User: The target is a Burkholderia metal ABC transporter ATPase, possibly just one domain: MGIWMQIAYFGFAGSTQLEAEASIHLMSLEQFSTHLAGCHLAIEAMDASTRQPRYDVRLDLIMRNGEFRPVPHMTGADPMDALERAFDLAERQLATTAGTGTHENRR
The starting binder is a nanobody: DVQLQASGGGSVQAGGSLRLSCVASQNINPNKPSGWYRQVPGSQRERVALIAGDMTAYAGSVEGRFTISRDNAKNSIYLQMNNLKPEDSAVYYCRADLGEYYWGQGTQVTVSS

Modelled complex:
Amino acid sequence: MGIWMQIAYFGFAGSTQLEAEASIHLMSLEQFSTHLAGCHLAIEAMDASTRQPRYDVRLDLIMRNGEFRPVPHMTGADPMDALERAFDLAERQLATTAGTGTHENRR
Amino acid sequence: DVQLQASGGGSVQAGGSLRLSCVASQNINPNKPSGWYRQVPGSQRERVALIAGDMTAYAGSVEGRFTISRDNAKNSIYLQMNNLKPEDSAVYYCRADLGEYYWGQGTQVTVSS
């Protein structure tokens, strides 16, 4: 495995199911292992004052060149769904940069 | 037309077993999450089991009873469901990446007491 992951939980204890799900979704990023070094995954339980707590998922990509690329936050009542959406967006962003001729504004 | 075909559902007594199959029209990307979801009418779809590479993940309610597997030569993913309970009754859908993600049409599982 060429890509590492660090997971942090805020407002709840996490679960082995969340960690297994995160690990399986990390497999979607292995195709980028030549330039992706790892990621930081943070999952936060928000607003415990409601009957349906919401979760915020933050995924920060750490490139092998040291660049830090945050993925936009994903939120929802189901942390597994938000987690899946975060990794899907990360994959699309990495694929777009690598394969689409994404232009840079620098000259 | 149909990119993923799910089958193997049916009616079974509690404690019984069923094996679901999902056959794809072309190769399934083995390094992308593929697997099974289920839905009871009026509720959101729930993840049941996922597979990517050699890794699997299961919903807590099915862990130890269900096993997901993949046969790349047959473009298929399977769900072996053992020790079925009435709460496992649902329409089961497969999902897989064939270049983009597709959903199967669903197969009904009904577990009676």
Where do they meet?

Expert: The site is mostly helical. Binder CDR2 residues L50, A52, M55 and A57 cover a nonpolar patch around target A20, I24 and M27, and CDR1's P33 rests on target H25. Salt bridges join binder K32 to target E91, framework R47 to target E21, D78 and E84, and CDR3's R95 to target E84. Numbering is sequential along each chain, with no antibody scheme. All structures and binding effects here are computed estimates, not measurements.

User: In which direction do the binder substitutions P33W and Y58H push binding?

Expert: Downward, by prediction. Originally P33 lies against target H25, while Y58 in CDR2 grazes target Q17. This candidate has no reliable pose. Tryptophan may be too bulky for proline's place, but the two effects cannot be separated.

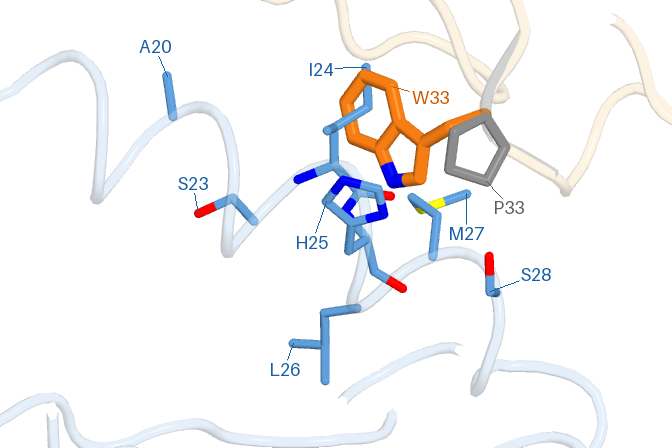
P33W is overlaid on the earlier pose near target I24, H25 and S28, with the old side chain gray, the new one orange and target residues blue. The close-ups each come from a single predicted structure, whose polar contacts are dashed; only those that persist from model to model count as bonds in the text.

User: Would a candidate with N31F and M55E lose grip on the target?

Expert: Yes, its predicted grip loosens. N31 in CDR1 skims target M27 and S28, and M55 contacts target M1, S23, I24 and M27. With both replaced, the binder's placement is uncertain. Glutamate may suit this nonpolar patch in acidic surroundings poorly, though phenylalanine could also be responsible.

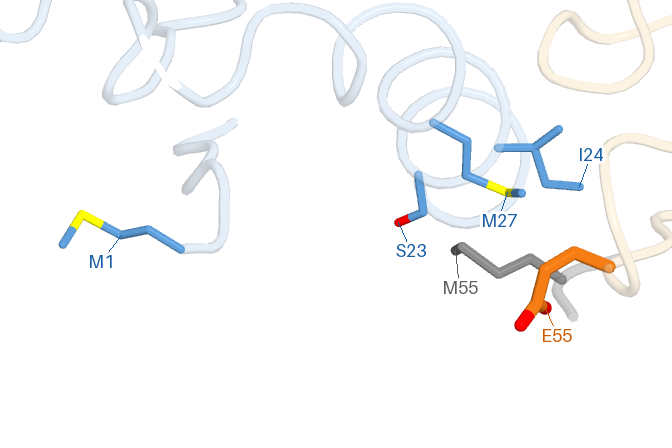
M55E is shown with target M1, S23, I24 and M27.

User: Does M55K raise, lower or preserve binding?

Expert: It raises predicted binding greatly, making this the best design so far. Lysine keeps the contacts with target I24 and M27 while dropping M1 and S23, and binder P33 gains target I24. Plausibly, lysine's hydrocarbon stem packs like methionine while its charge complements the acidic site, although it forms no modelled salt bridge.

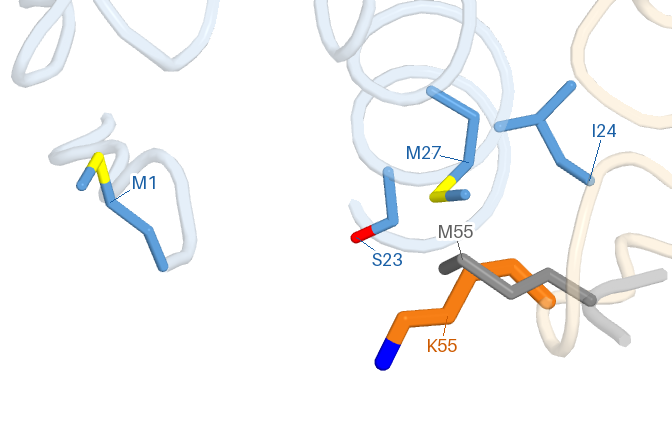
M55K appears beside target M1, S23, I24 and M27.

User: True or false: adding E100Q would outperform the best design so far.

Expert: False, the two are predicted to roughly tie, so E100 stays. Neither side chain at this CDR3 position holds a lasting target contact. Binder R47 loses its hydrogen bond to the target M80 backbone, at no evident cost.

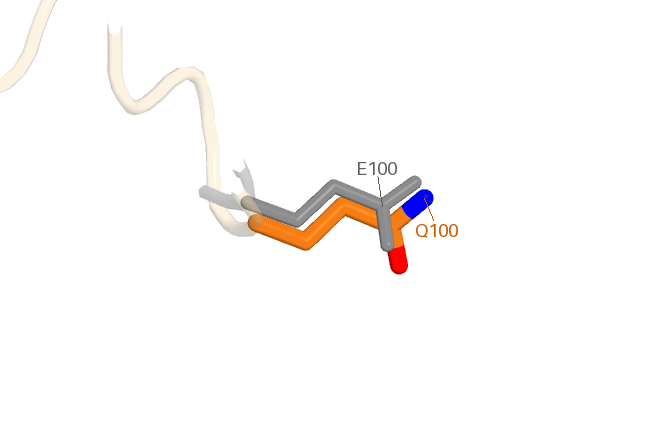
E100Q is shown with no target residue close enough to draw.

User: Which way do N31L and D97N move binding?

Expert: Upward in the prediction, and both are carried forward. Leucine retains asparagine's backbone hydrogen bond to the target S28 backbone and adds packing against target M27. Binder A57 also picks up target E21. Nonpolar contact with methionine is a plausible benefit, but D97N in CDR3 could contribute indirectly, despite making no steady contact before or after.

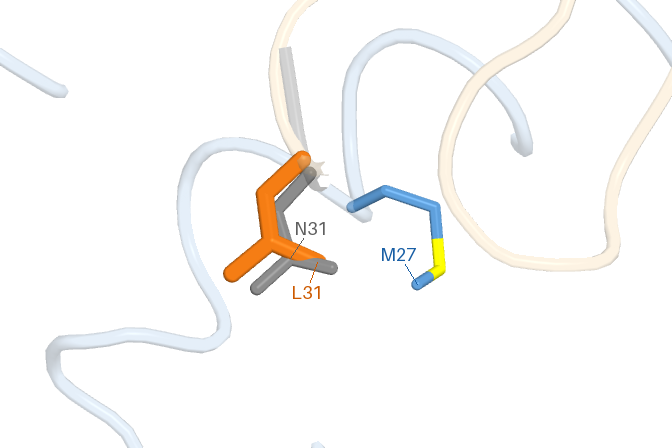
N31L appears next to target M27.

User: If L31I and A52W were made, would the binder lose grip?

Expert: Yes, its grip is expected to loosen sharply. Beforehand, L31 touches target M27 and S28, and A52 sits against target I24 and M27. Afterward, no dependable pose emerges. Tryptophan probably cannot fit where a methyl group sits, though isoleucine's branching may also matter.

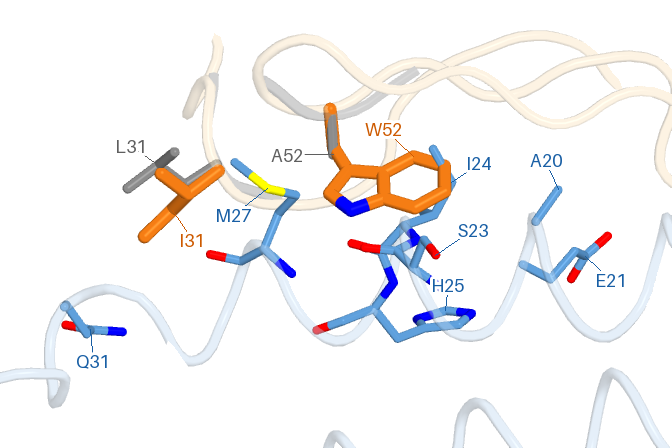
A52W and L31I are overlaid on the earlier pose near target I24, M27 and Q31.

User: Indicate whether L31N with K55M raises, lowers or preserves binding.

Expert: The pair lowers predicted binding. Asparagine keeps the backbone bond to target S28 but gives up packing on M27. Methionine contacts target I24 and M27, whereas lysine in the best design so far also reaches S23. Binder R47 loses a salt bridge to target D81 too. These reversions suggest that D97N alone cannot sustain the earlier gains.

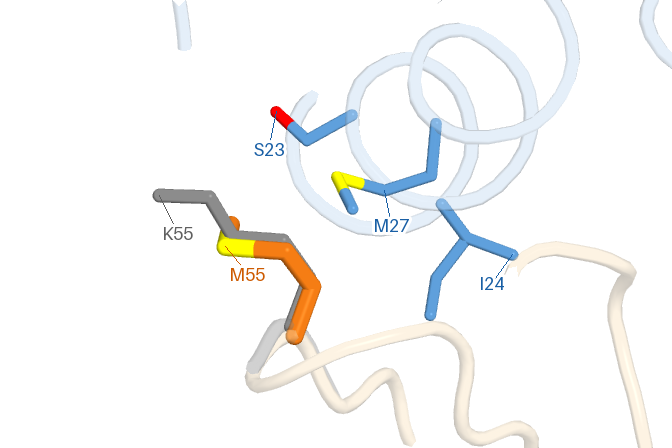
K55M is shown against target S23, I24 and M27.

User: True or false: P33V would beat the best design so far.

Expert: False, it is predicted to underperform badly. Valine touches target I24 just as proline does, but binder L31 loses its packing against target M27. Proline's ring restricts the backbone, so it may hold CDR1 in a shape that positions its neighbors.

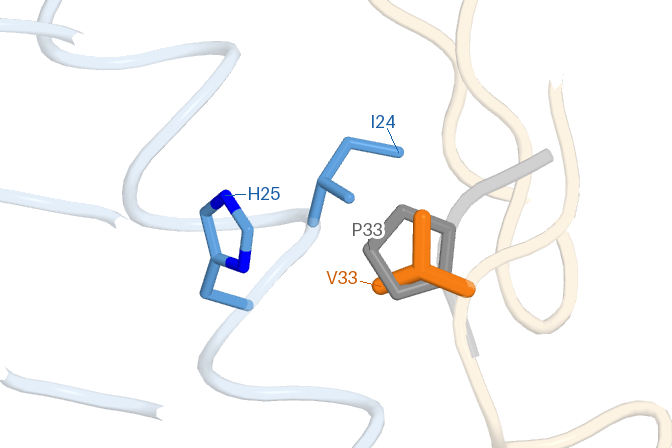
P33V appears with target I24 and H25.

User: In which direction do L50Y and Y58F push binding?

Expert: Steeply downward, according to the prediction. L50 nestles against target E21 and I24, while Y58 only brushes target Q17. The candidate cannot be placed with confidence. Crowding by the larger tyrosine at binder position 50 is a reasonable suspicion, but neither substitution is isolated.

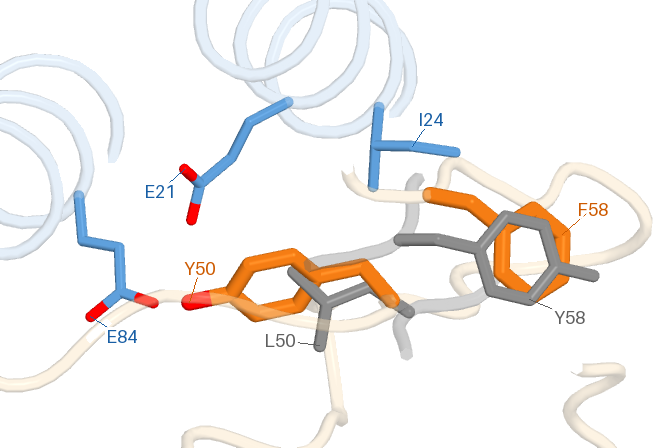
L50Y and Y58F are shown with target E21, I24 and E84.

User: Would P30V with L98F loosen the binder's hold?

Expert: No, the modelled hold stays about the same, and neither is kept. These positions, in CDR1 and CDR3 respectively, have no persistent target contact before or after, so the new nonpolar side chains apparently find nothing to pack against.

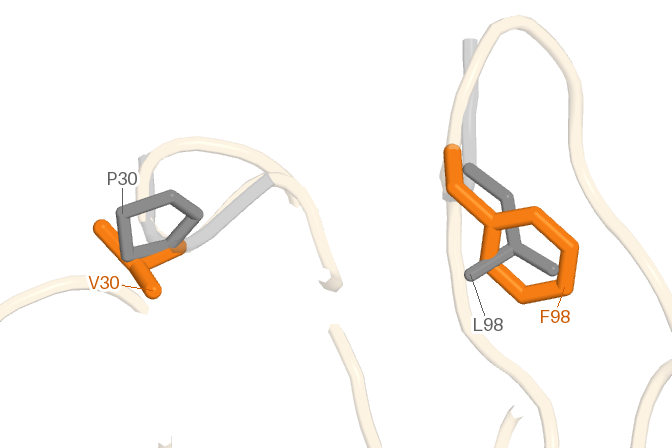
P30V and L98F appear with no target residue within drawing range.

User: Do G53D and T56M together raise, lower or preserve binding?

Expert: They lower computed binding. In CDR2, aspartate presses against target M27, which glycine hardly reaches, while methionine stays as marginal to target A20 and I24 as threonine. Placing a carboxylate against a nonpolar side chain may be costly, as may losing glycine's flexibility.

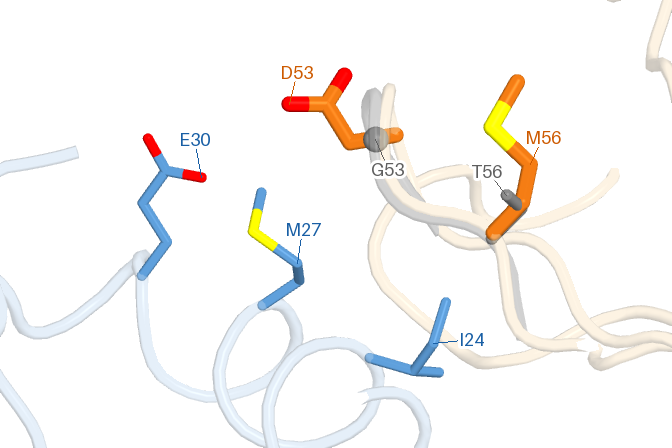
G53D and T56M are shown near target I24, M27 and E30.

User: True or false: A52Q would bind better than the best design so far.

Expert: False, its predicted binding is far weaker. Alanine fits against target I24 and M27, whereas glutamine leaves the binder without a trustworthy pose. This substitution stands alone, so it more directly suggests a space too tight for a long, polar side chain.

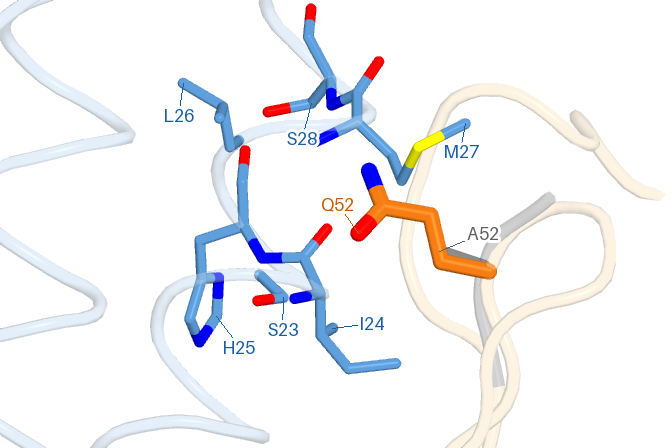
A52Q is overlaid on the earlier pose near target S23, I24 and M27.

User: Which way does A57L push binding?

Expert: Strongly downward, by prediction. Leucine keeps alanine's contacts with target A20 and E21 and adds I24. Elsewhere, binder K32 gains a salt bridge to target D88, while binder R47 loses one to target E84. The extra bulk may shift how the nanobody sits, so more contact need not mean a better fit.

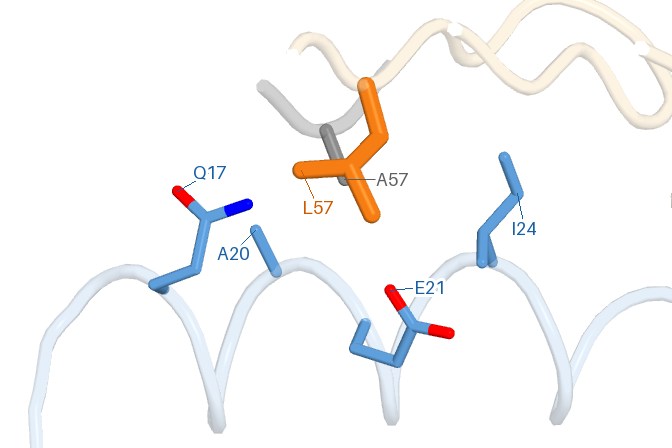
A57L appears among target Q17, A20, E21 and I24.

User: Would a candidate carrying K32H and A52V lose grip?

Expert: Yes, its expected grip is much looser. K32 normally pairs with target E91, and A52 meets target I24 and M27, but this candidate's pose is unresolved. Histidine is shorter than lysine and mostly uncharged, and valine is wider than alanine, so either could disrupt the fit.

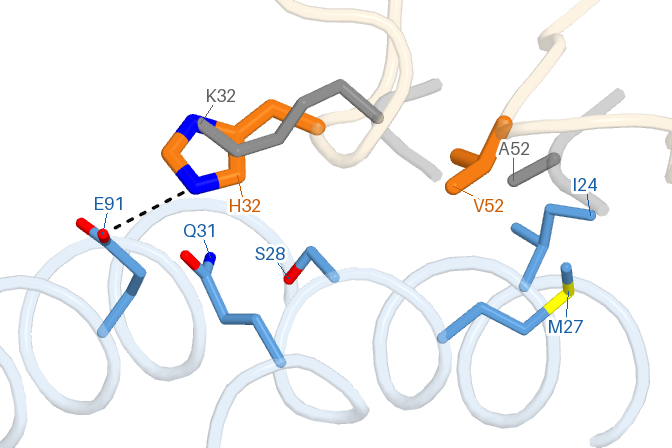
K32H and A52V are shown with target I24, M27, S28 and E91.

User: Indicate whether N29P with L31M raises, lowers or preserves binding.

Expert: The pair raises predicted binding and joins the best design so far. Methionine keeps leucine's contact with target M27 and backbone bond to S28, and extends to target E30. Binder Y101 in CDR3 also settles against target E84. Binder position 29 makes no steady contact either way, but proline might stiffen CDR1, so either substitution could be helping.

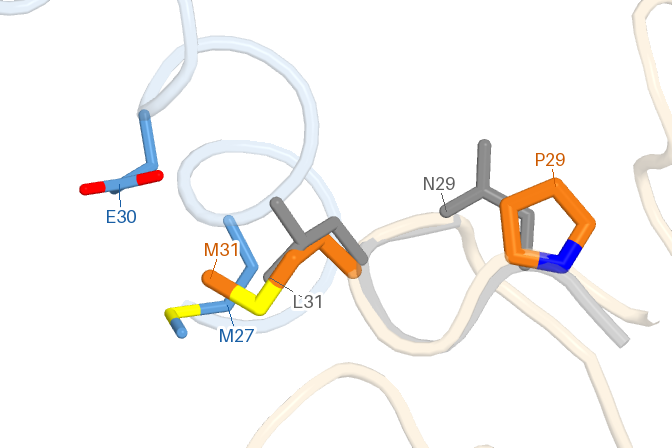
L31M and N29P appear with target M27 and E30.

User: True or false: adding A57S would outperform that design.

Expert: False, the prediction is about a tie, so alanine stays. Serine still touches target A20 and trades packing against target E21 for a hydrogen bond to it. Taken with the leucine result, this suggests that small size matters more here than polarity.

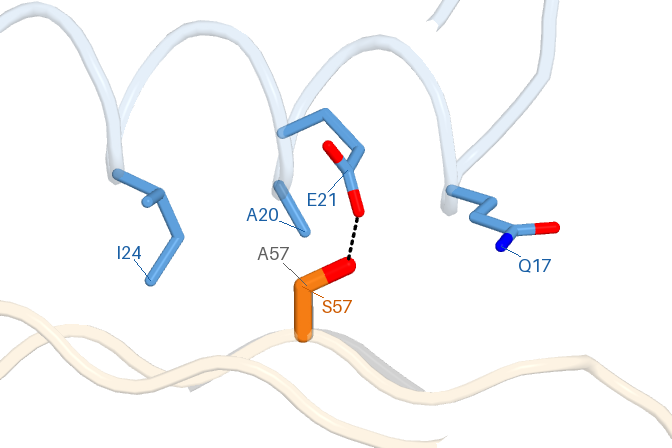
A57S is shown among target Q17, A20, E21 and I24.

User: In which direction do M31L and L98F push binding?

Expert: Predicted binding essentially stays put, and neither is adopted. Leucine loses target E30 but keeps M27 and adds a backbone hydrogen bond to S28. Binder Y101 gains a hydrogen bond to target E84, while binder position 98 remains disengaged. Leucine and methionine look similarly suitable, hinting that N29P contributes to the earlier gain.

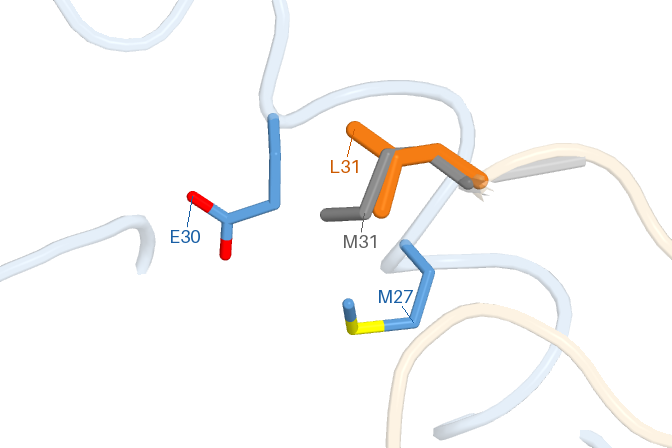
M31L appears beside target M27 and E30.

User: If K32E and Y58F were made, would the grip loosen?

Expert: Yes, severely in the prediction. Before the change, K32 bridges to target E91 and Y58 lightly touches target Q17. Afterward there is no convincing pose. Glutamate would replace an attraction with repulsion between two acids, the likelier cause, although Y58F is never tested alone.

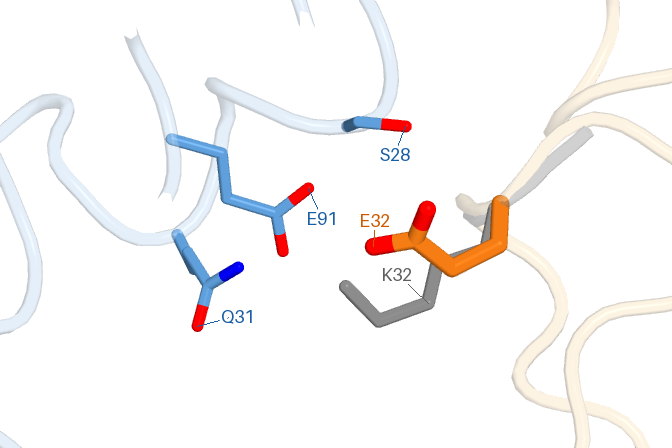
K32E is overlaid on the earlier pose near target S28, Q31 and E91.

User: Does K32R raise, lower or preserve binding?

Expert: It roughly preserves modelled binding, and lysine is retained. Arginine forms the same salt bridge with target E91, suggesting that either long, positive side chain serves.

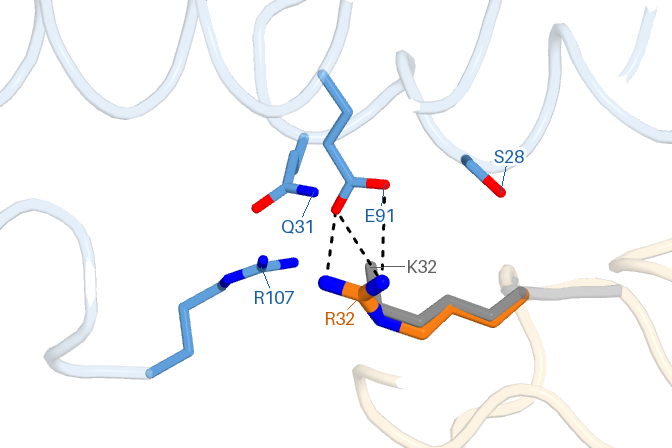
K32R is shown with target S28, Q31, E91 and R107.

User: Which design is best overall, and what does this target want from a binder?

Expert: The best carries N29P, N31M, M55K and D97N: DVQLQASGGGSVQAGGSLRLSCVASQNIPPMKPSGWYRQVPGSQRERVALIAGDKTAYAGSVEGRFTISRDNAKNSIYLQMNNLKPEDSAVYYCRANLGEYYWGQGTQVTVSS

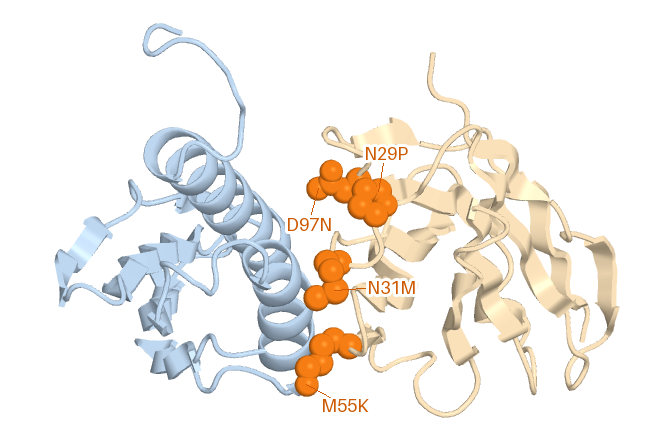
The final complex shows the target in pale blue and the binder in pale orange, with side chains that differ from the start as orange spheres.

Its predicted binding is far better than the starting design's, and its interface is modelled with confidence. M55K is the only gain traced to a single substitution.

The predictions favor a close fit over target A20, I24 and M27. On the binder, that means lysine at 55, alanine at 52, alanine or serine at 57, and probably leucine at 50. In CDR1 they favor proline at 33, methionine or leucine at 31 with its backbone bonded to target S28, and possibly proline at 29.

Around that patch, they favor positive side chains facing the target's acids, notably lysine or arginine at binder position 32 for target E91. Binder R47 bridges to target E21 and D78, and binder R95 and Y101 meet target E84, though no candidate varies these three.

They disfavor extra bulk at binder positions 52 and 57 and replacing P33. With less certainty, because those substitutions come in pairs, they also disfavor an aromatic ring at 50 and acidic side chains at 32, 53 or 55.